The site on this PqqD family protein from a Rhodospirillaceae bacterium posed a mixed chemical problem. Its helices offered small nonpolar and aromatic side chains, while acidic residues lay around them, so a binder had to cover a greasy surface and accommodate the neighboring charges. The binder was a 114-residue nanobody, with residues numbered sequentially along each chain rather than by an antibody scheme. All structures and changes in binding were computed, and none was measured.

Target sequence: MQHGRLLRNFAQKNQRFIVSEKKTYSRNPAVTETDIDDELFLVEPESEEVFYMDTVSAGLWRLLEEPASFQDIISVYSAAFPDSDSKQIENDLRKALDDLLERGLALE

Starting nanobody: QVQLVESGGGLVQAEGSLRLSCLVSGDIHIYLEYGWYRQAPGKQREFVARIGYRGGIKYADSVRGRFTISKDNSKKTLYLQMGSLQPEDTAVYYCRLNVFGTYWGQGTQVTVSS

Co-folded model of the target and the binder:
């Protein structure tokens, strides 16, 4: 395995958690959704990978029915979970959105 | 703590119409998706219609043009207006609500006779 290829993959992982609050995000229109036993699954058509959406990620996907900013998303989740720590909500959402972006399920 | 109660089902002649209602109760400030599903005897539950968070509406191909989904936020009620009903529309109809979990009603029977 070449050293440069390994370093590039590591660097890409370390930089994937950059969610800009000024940008809007949307669904990848090529992704299809399947609802099985009340669980949401997304299929990325190019790779044919199937991704399970936990409660946070499923809600995020539903909110992206139309383009939304990160602040819009935080506002909805904060209203839905008023007793929860707002910083924890923001952190969980950043991780979930970054994951959707990395997997190609959501677009900038 | 969230409850969904369907009403408006019954027996109707083919080509007839029914309006289903789903009353949502509980302390809910945000609704992510409202939907109607149905289950005929011996079949799996199937999608009928939904309204997304931003108001986008989707229908199953089998009901497009005949059914209309709507909601009244002041009454906390989801509706399904069903027209041009056919015997194959016979099923138990369920409303579904997604907040950050999935909630189902108990269902209301719709029977369409020829």
């Amino acid at each position: 395995m070449q050293h440069g290829r390994l370093l590039r993959n590591f660097a890409q992982k370390n930089q994937r958690f950059i969610v800009s609050e000024k940008k809007t995000y949307s669904r990848n229109p090529a992704v299809t959704e399947t609802d099985i036993d009340d669980e949401l699954f997304l299929v990325e058509p190019e790779s044919e990978e199937v991704f399970y959406m936990d409660t946070v990620s499923a809600g995020l996907w539903r909110l992206l029915e139309e383009p939304a900013s990160f602040q819009d998303i935080i506002s909805v989740y904060s209203a839905a979970f008023p007793d929860s720590d707002s910083k924890q909500i923001e952190n969980d959402l950043r991780k979930a959105l970054d994951d959707l972006l990395e997997r190609g399920l959501a677009l900038e | 703590q969230v409850q969904l109660v369907e009403s408006g089902g019954g027996l109707v002649q083919a080509e007839g119409s029914l309006r289903l209602s789903c009353l949502v109760s509980g302390d809910i400030h945000i609704y992510l998706e409202y939907g109607w599903y149905r289950q005929a005897p011996g079949k799996q539950r199937e999608f009928v219609a939904r309204i997304g968070y931003r108001g986008g509406i989707k229908y199953a191909d089998s009901v497009r043009g005949r059914f209309t989904i709507s909601k009244d936020n002041s009454k906390k009620t989801l509706y399904l207006q069903m027209g041009s009903l056919q015997p194959e529309d016979t099923a138990v109809y369920y409303c579904r609500l997604n907040v950050f979990g999935t909630y189902w009603g108990q269902g209301t029977q719709v029977t369409v006779s020829s």

In the starting model, the binder's three loops, CDR1 to CDR3, all reached the site. Binder I30, L32, Y53 and F100 lay against the target's helices, and binder R50 and R96 formed salt bridges with target E33 and D35, respectively. Each step applied one or more mutations to the best design so far.

## Step 1: positions 53, 96 and 100

When Y to I at position 53, R to L at 96 and F to N at 100 were introduced, predicted binding declined sharply. The variant could not be placed reliably on the target. Binder Y53 had rested on target L63 and V76, R96 had paired with target D35, and F100 had covered target G59, Y77, A80 and F81. Losing both rings and a charge offered several plausible causes, none tested alone. The starting design was kept.

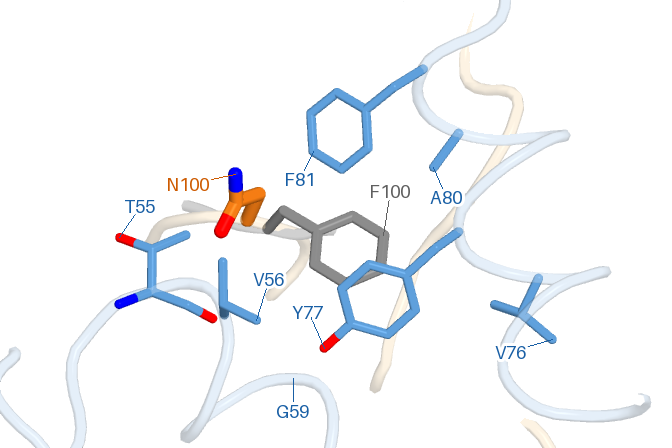
F to N at position 100, laid onto the earlier design's pose, with the old side chain gray, the new one orange, and target residues including G59, Y77, A80 and F81 blue. Throughout, dashed lines are the polar contacts of just the one model drawn; a bond that most other predictions lack is treated as absent in the text.

## Step 2: position 29

Compared with the best design so far, the binder carrying H to N at position 29 showed essentially no change in predicted affinity. This CDR1 histidine had only grazed target A79, and asparagine made no lasting contact, so little appeared to be at stake. The mutation was not kept.

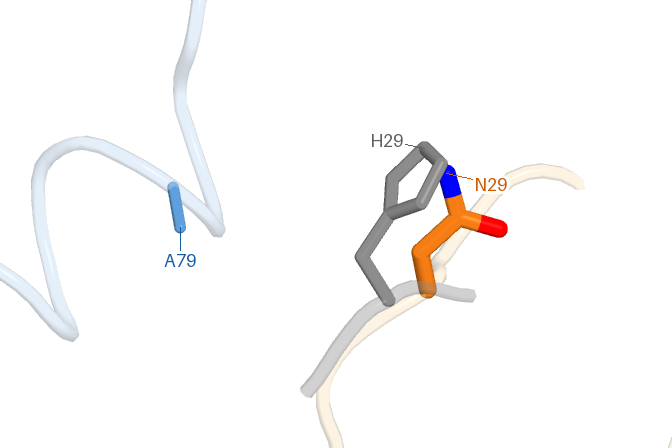
H to N at position 29, with target A79.

## Step 3: positions 32, 52 and 53

It would seem that L to F at position 32, G to M at 52 and Y to R at 53 left predicted affinity far lower. No dependable complex emerged, and the set was dropped. Binder L32 had fitted against target G59, R62 and L63, while G52 had skimmed target E65. Larger side chains may have crowded these spots, and arginine would have brought a charge to the nonpolar surface under Y53.

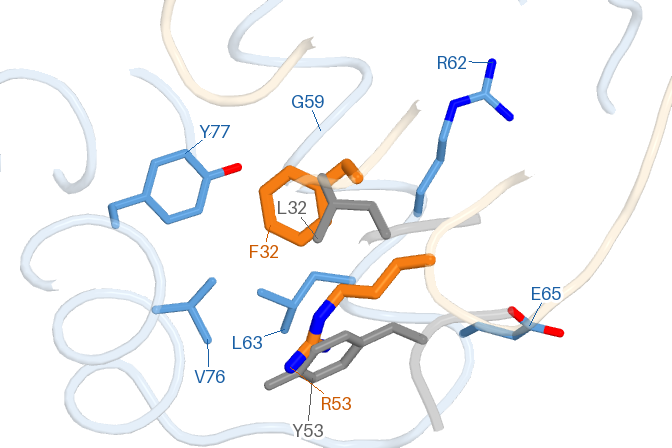
L to F at position 32 and Y to R at 53, with target G59, R62, L63, E65 and V76.

## Step 4: positions 29, 30 and 102

With H to I at position 29, I to F at 30 and T to N at 102, modelled binding fell steeply. The binder's placement became uncertain, and the set was discarded. Binder H29 had been marginal, but I30 had leaned on target A79 and T102 on target D38. A phenyl ring may have been too bulky beside the helix, although the other mutations could also have contributed.

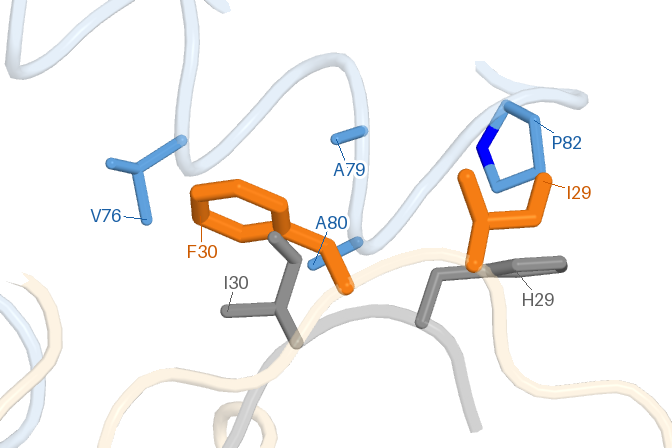
I to F at position 30 and H to I at 29, with target V76, A79, A80 and P82.

## Step 5: positions 32, 33 and 96

Relative to the best design so far, the binder carrying L to I at position 32, E to A at 33 and R to K at 96 showed a large loss of predicted affinity. It had no trustworthy pose and was set aside. Binder E33 had only brushed target R62, and the other mutations were conservative. However, isoleucine branches closer to the backbone than leucine, and lysine lacks arginine's flat, hydrogen-bonding head, so the fit against target G59 or the pairing with target D35 may have suffered.

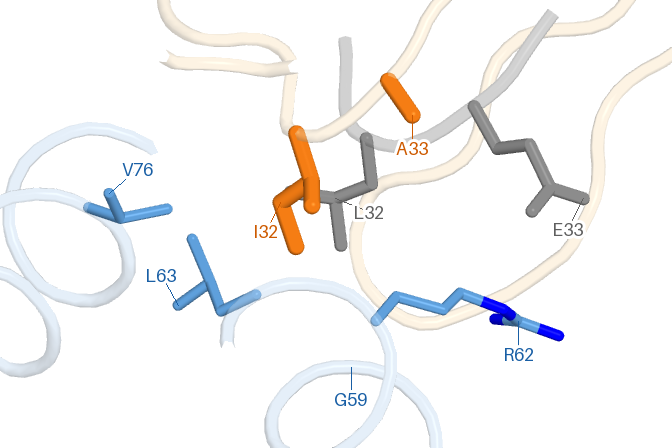
L to I at position 32 and E to A at 33, with target G59, R62, L63 and V76.

## Step 6: positions 54, 98 and 100

Together, R to Y at position 54, N to S at 98 and F to L at 100 appeared to leave predicted affinity much lower. The complex was poorly defined, and none was kept. Binder R54 had lain against target E66 with a backbone hydrogen bond to target E65, and N98 had touched target R62. Tyrosine removed a positive charge near acids, serine shortened the reach, and leucine offered less surface to target Y77 and F81.

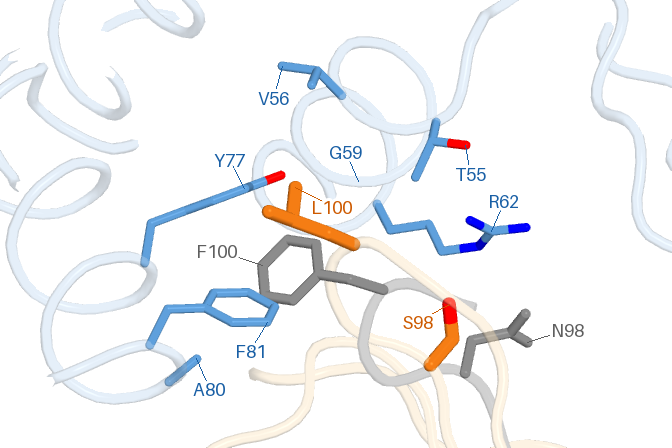
F to L at position 100 and N to S at 98, with target G59, R62, Y77, A80 and F81.

## Step 7: positions 33, 56 and 100

When E to D at position 33, G to S at 56 and F to L at 100 were introduced, computed binding declined greatly. No reliable pose was found, and the set was rejected. Binder E33 and G56 had made only glancing contact with target R62 and E65, respectively. Suspicion therefore fell on the lost ring at position 100, as leucine may have filled its pocket poorly, though this mutation was not isolated.

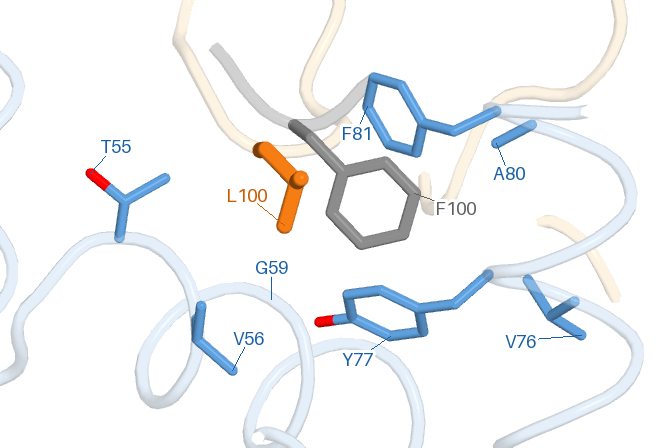
F to L at position 100, with target G59, V76, Y77, A80 and F81.

## Step 8: positions 50, 98 and 100

In comparison to the best design so far, the binder carrying R to S at position 50, N to P at 98 and F to M at 100 showed a severe loss of predicted affinity. Its position on the target was unresolved, and it was dropped. Serine could not reproduce the salt bridge from binder R50 to target E33, proline may have distorted CDR3, and flexible methionine replaced a rigid ring.

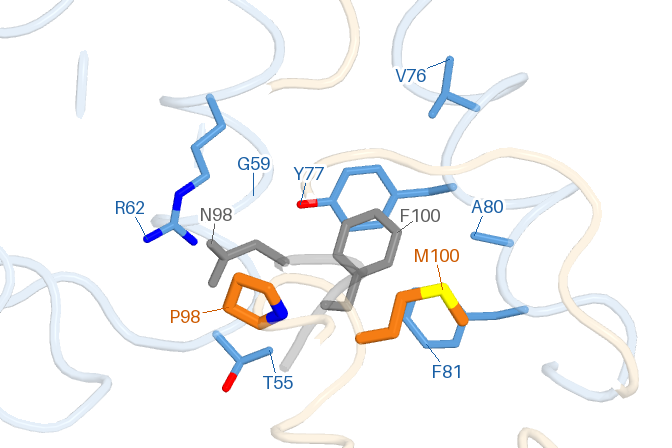
F to M at position 100 and N to P at 98, with target G59, R62, Y77, A80 and F81.

## Step 9: positions 28, 30 and 56

It would seem that I to V at position 28, I to V at 30 and G to A at 56 left predicted affinity higher. Binder V30 touched target V76 and A80 as well as A79, suggesting that the shorter side chain let CDR1 settle against the helix. Binder A56 rested on target E65, which glycine had only skimmed, while position 28 stayed out of contact. The credit could not be divided, and all three mutations were carried forward.

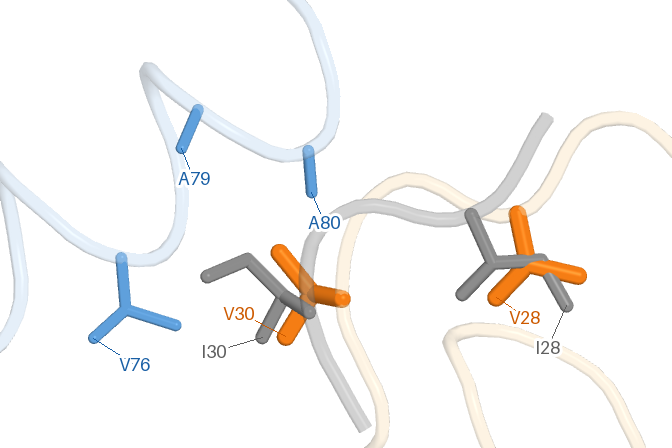
I to V at positions 30 and 28, with target V76, A79 and A80.

## Step 10: position 96

When R to Y at position 96 was introduced into the best design so far, predicted binding dropped sharply. This mutation alone left the complex without a reliable pose and was rejected. Tyrosine could not form arginine's salt bridge with target D35. The pairing evidently outweighed any repulsion from nearby target R62, and arginine's shape may also have mattered, since the earlier lysine variant had fared poorly too.

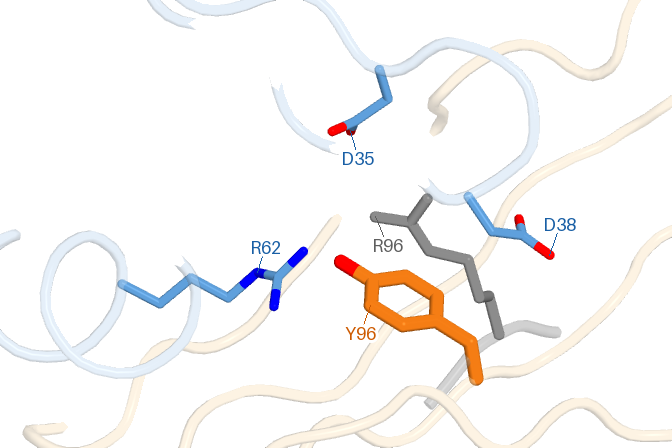
R to Y at position 96, with target D35, D38 and R62.

## Step 11: position 31

Compared with the best design so far, the binder carrying Y to L at position 31 showed a loss of predicted affinity. Neither side chain kept contact with the target, so the contacts did not explain the result. Tyrosine was retained.

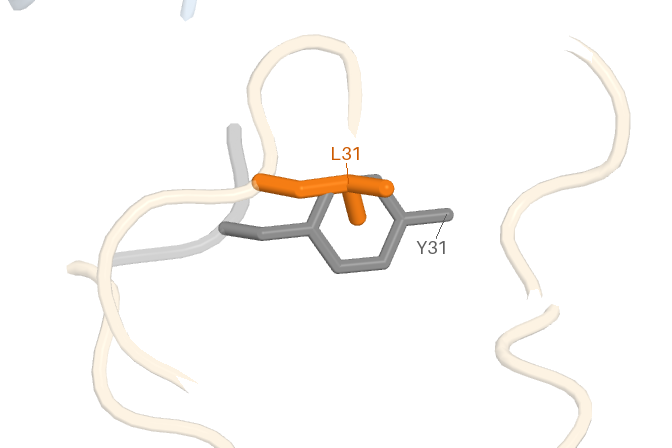
Y to L at position 31, with no target residue close enough to be drawn.

## Step 12: positions 29, 31 and 56

The combination of H to P at position 29, Y to L at 31 and A to S at 56 appeared to leave predicted affinity far lower. The pose became uncertain, and the set was discarded. Binder H29 had by then come to rest on target A80, and A56 lay on target E65. Proline may have bent CDR1 away from the helix, but its effect could not be separated from the others.

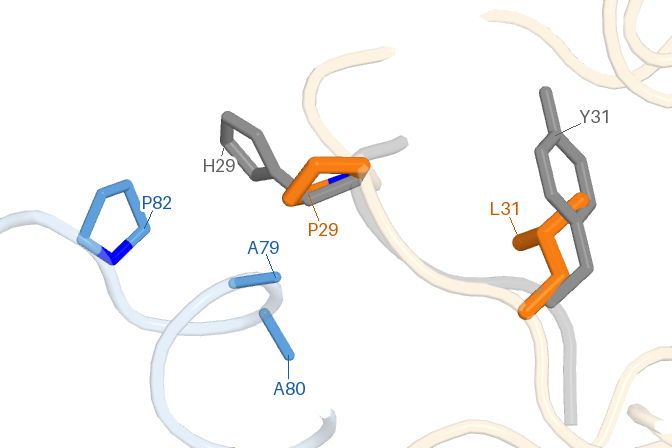
H to P at position 29 and Y to L at 31, with target A79, A80 and P82.

## Step 13: position 99

When V to N at position 99 was introduced, predicted binding improved. Valine had made no steady contact, whereas binder N99 formed a backbone hydrogen bond to target R62. Binder R54 also gained a hydrogen bond to the backbone of target L63, while F100 lost a contact with target T55. Asparagine tolerates backbone conformations that branched valine disfavors, which may have let CDR3 adjust. The mutation was carried forward.

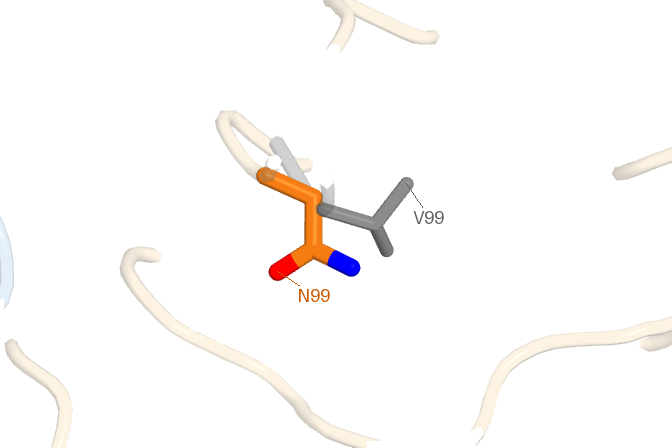
V to N at position 99, with no target residue close enough to be drawn.

## Step 14: position 31

In comparison to the best design so far, the binder carrying Y to L at position 31 showed about the same predicted affinity. The position remained out of contact, although binder T102 gained a hydrogen bond to the backbone of target D38. The contrast with step 11 suggested an indirect effect that depended on the surrounding sequence. The mutation was not adopted here.

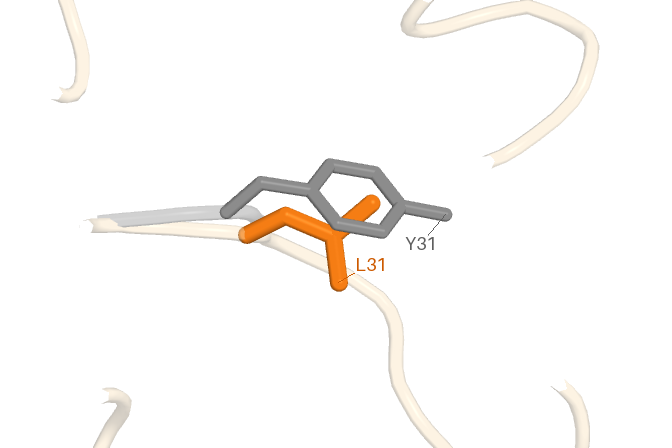
Y to L at position 31, with no target residue near enough to be shown.

## Step 15: position 29

It would seem that H to N at position 29 left predicted affinity about where it was. Binder H29 had lain against target A80 and P82, whereas asparagine hydrogen-bonded to the backbone of target A79. Binder N99 lost its bond to target R62, and F100 exchanged contact with target G59 for T55. These gains and losses may have cancelled, and histidine stayed.

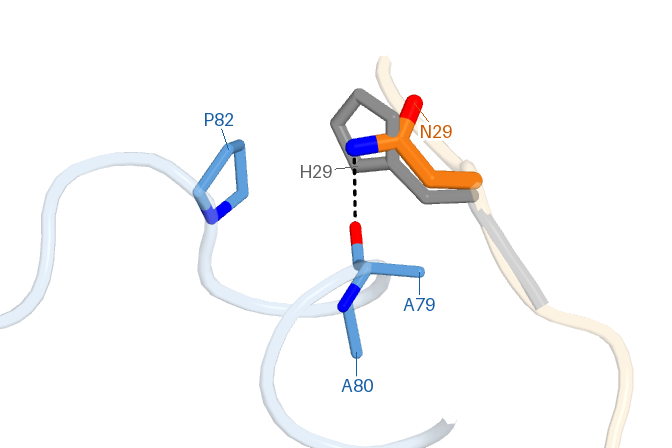
H to N at position 29, with target A79, A80 and P82.

## Step 16: positions 32, 53 and 56

With L to E at position 32, Y to H at 53 and A to F at 56, modelled binding declined steeply. No convincing complex formed, and the set was dropped. Glutamate may have been costly to bury against target G59, even with target R62 nearby. Histidine offered target L63 and V76 a smaller, more polar ring, and phenylalanine may not have fitted where alanine met target E65 and E66.

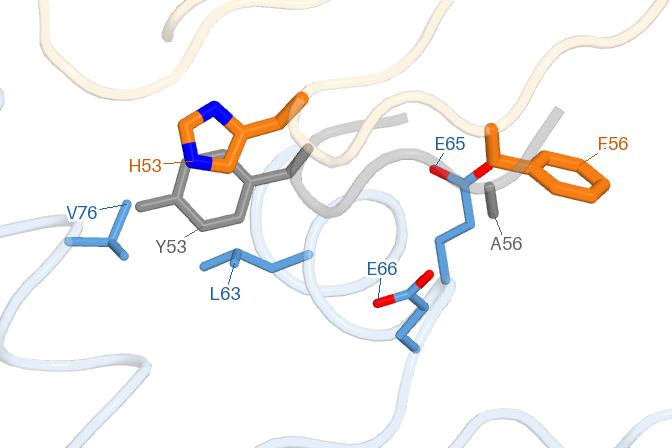
A to F at position 56 and Y to H at 53, with target L63, E65, E66 and V76.

## Step 17: positions 31, 34 and 57

Relative to the best design so far, the binder carrying Y to L at position 31, Y to L at 34 and I to T at 57 showed a gain in predicted affinity. None of these positions held contact with the target before or after. Elsewhere, binder A56 gained a backbone hydrogen bond to target E66, and T102 bonded to the backbone of target D38, as it had without benefit in step 14. The mutations may have repositioned the loops, and all three were carried forward without individual credit.

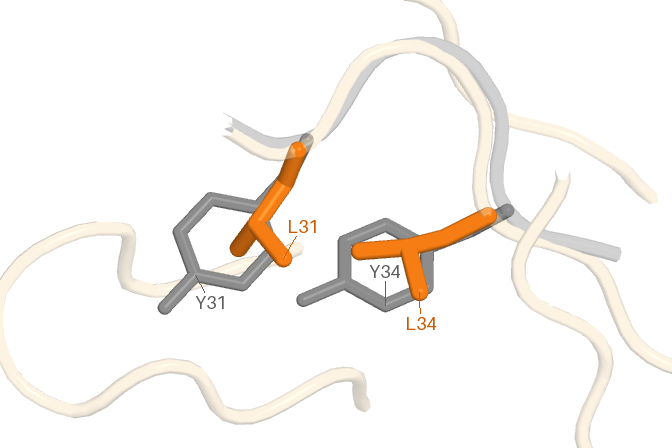
Y to L at positions 31 and 34, with no target residue close enough to be drawn.

## Step 18: positions 32, 53 and 98

It would seem that L to P at position 32, Y to P at 53 and N to Y at 98 left predicted affinity much lower. The binder could not be placed with confidence, and the set was rejected. The prolines replaced side chains resting on target G59, L63 and V76 and may have strained CDR1 and CDR2. Tyrosine added bulk where binder N98 met target R62.

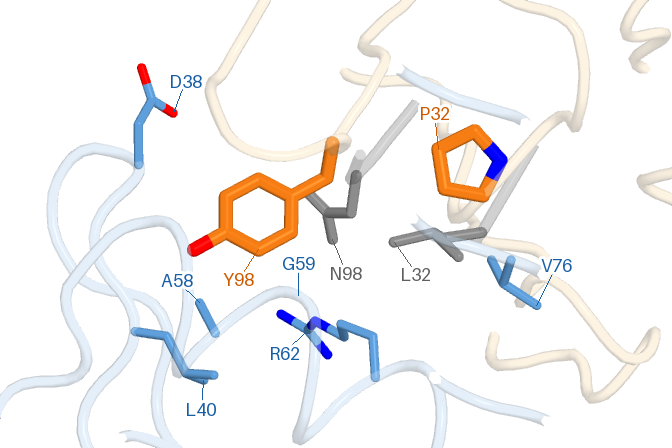
N to Y at position 98 and L to P at 32, with target D38, L40, G59, R62 and V76.

## Step 19: positions 53, 54 and 100

When Y to N at position 53, R to T at 54 and F to Y at 100 were introduced, predicted binding fell greatly. Binder N53 lost target L63 and only grazed V76. T54 still touched target E66 but lacked the salt bridge that arginine had by then formed with target D72. Y100 stayed against target Y77, A80 and F81, trading G59 for T55. Binder A56 also lost its hydrogen bond to target E66, and R96 its salt bridge with target D38. The weakened CDR2 contacts offered a likely explanation, though the added hydroxyl at position 100 may have contributed. The set was not kept.

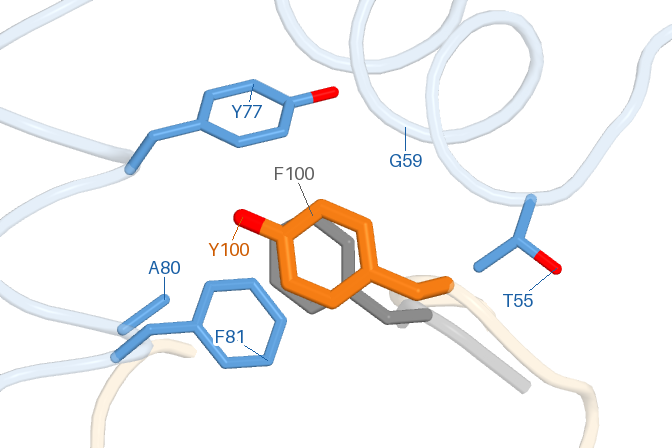
F to Y at position 100, with target T55, G59, Y77, A80 and F81.

## The resulting design and the target's preferences

The best design overall came from step 17 and combined the mutations of steps 9, 13 and 17. Its modelled interface was confident, and its predicted binding was far better than that of the start.

Final nanobody: QVQLVESGGGLVQAEGSLRLSCLVSGDVHVLLELGWYRQAPGKQREFVARIGYRGATKYADSVRGRFTISKDNSKKTLYLQMGSLQPEDTAVYYCRLNNFGTYWGQGTQVTVSS

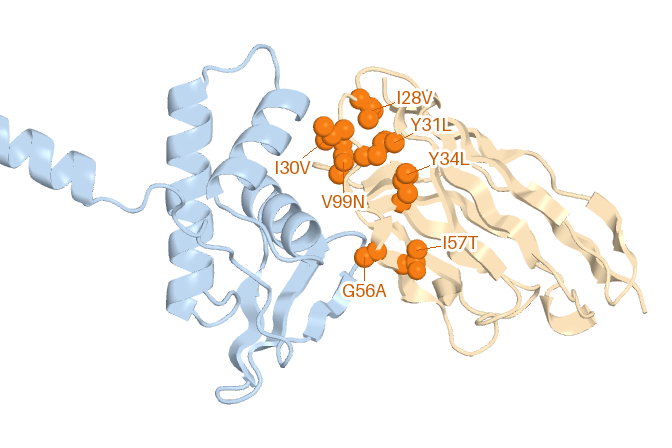
The whole final complex, with the target pale blue, the binder pale orange and side chains that differ from the start as orange spheres.

The predictions favored a nonpolar center, with binder F100 against target G59, Y77, A80 and F81, Y53 over target L63 and V76, and L32 on target G59. Every variant that replaced one of these fared far worse, although always alongside other mutations. Around the center, they favored arginines facing acids: binder R96 with target D35 and D38, R50 with target E33 and E65, and R54 with target D72. The evidence was most direct for R96. Binder T102 and framework W104 added hydrogen bonds to target D38.

At the edges, the predictions favored compact side chains, namely valine at binder position 30 against target A79 and A80, alanine at 56 against target E66, and asparagines at 98 and 99 beside target R62. Position 29 accepted either histidine or asparagine, and positions outside the contact surface could still matter. The changes to avoid, as far as combined mutations could show, were removing the central rings or the arginines, putting charge on the nonpolar patch, adding bulk at close contacts, and placing proline in the contacting loops.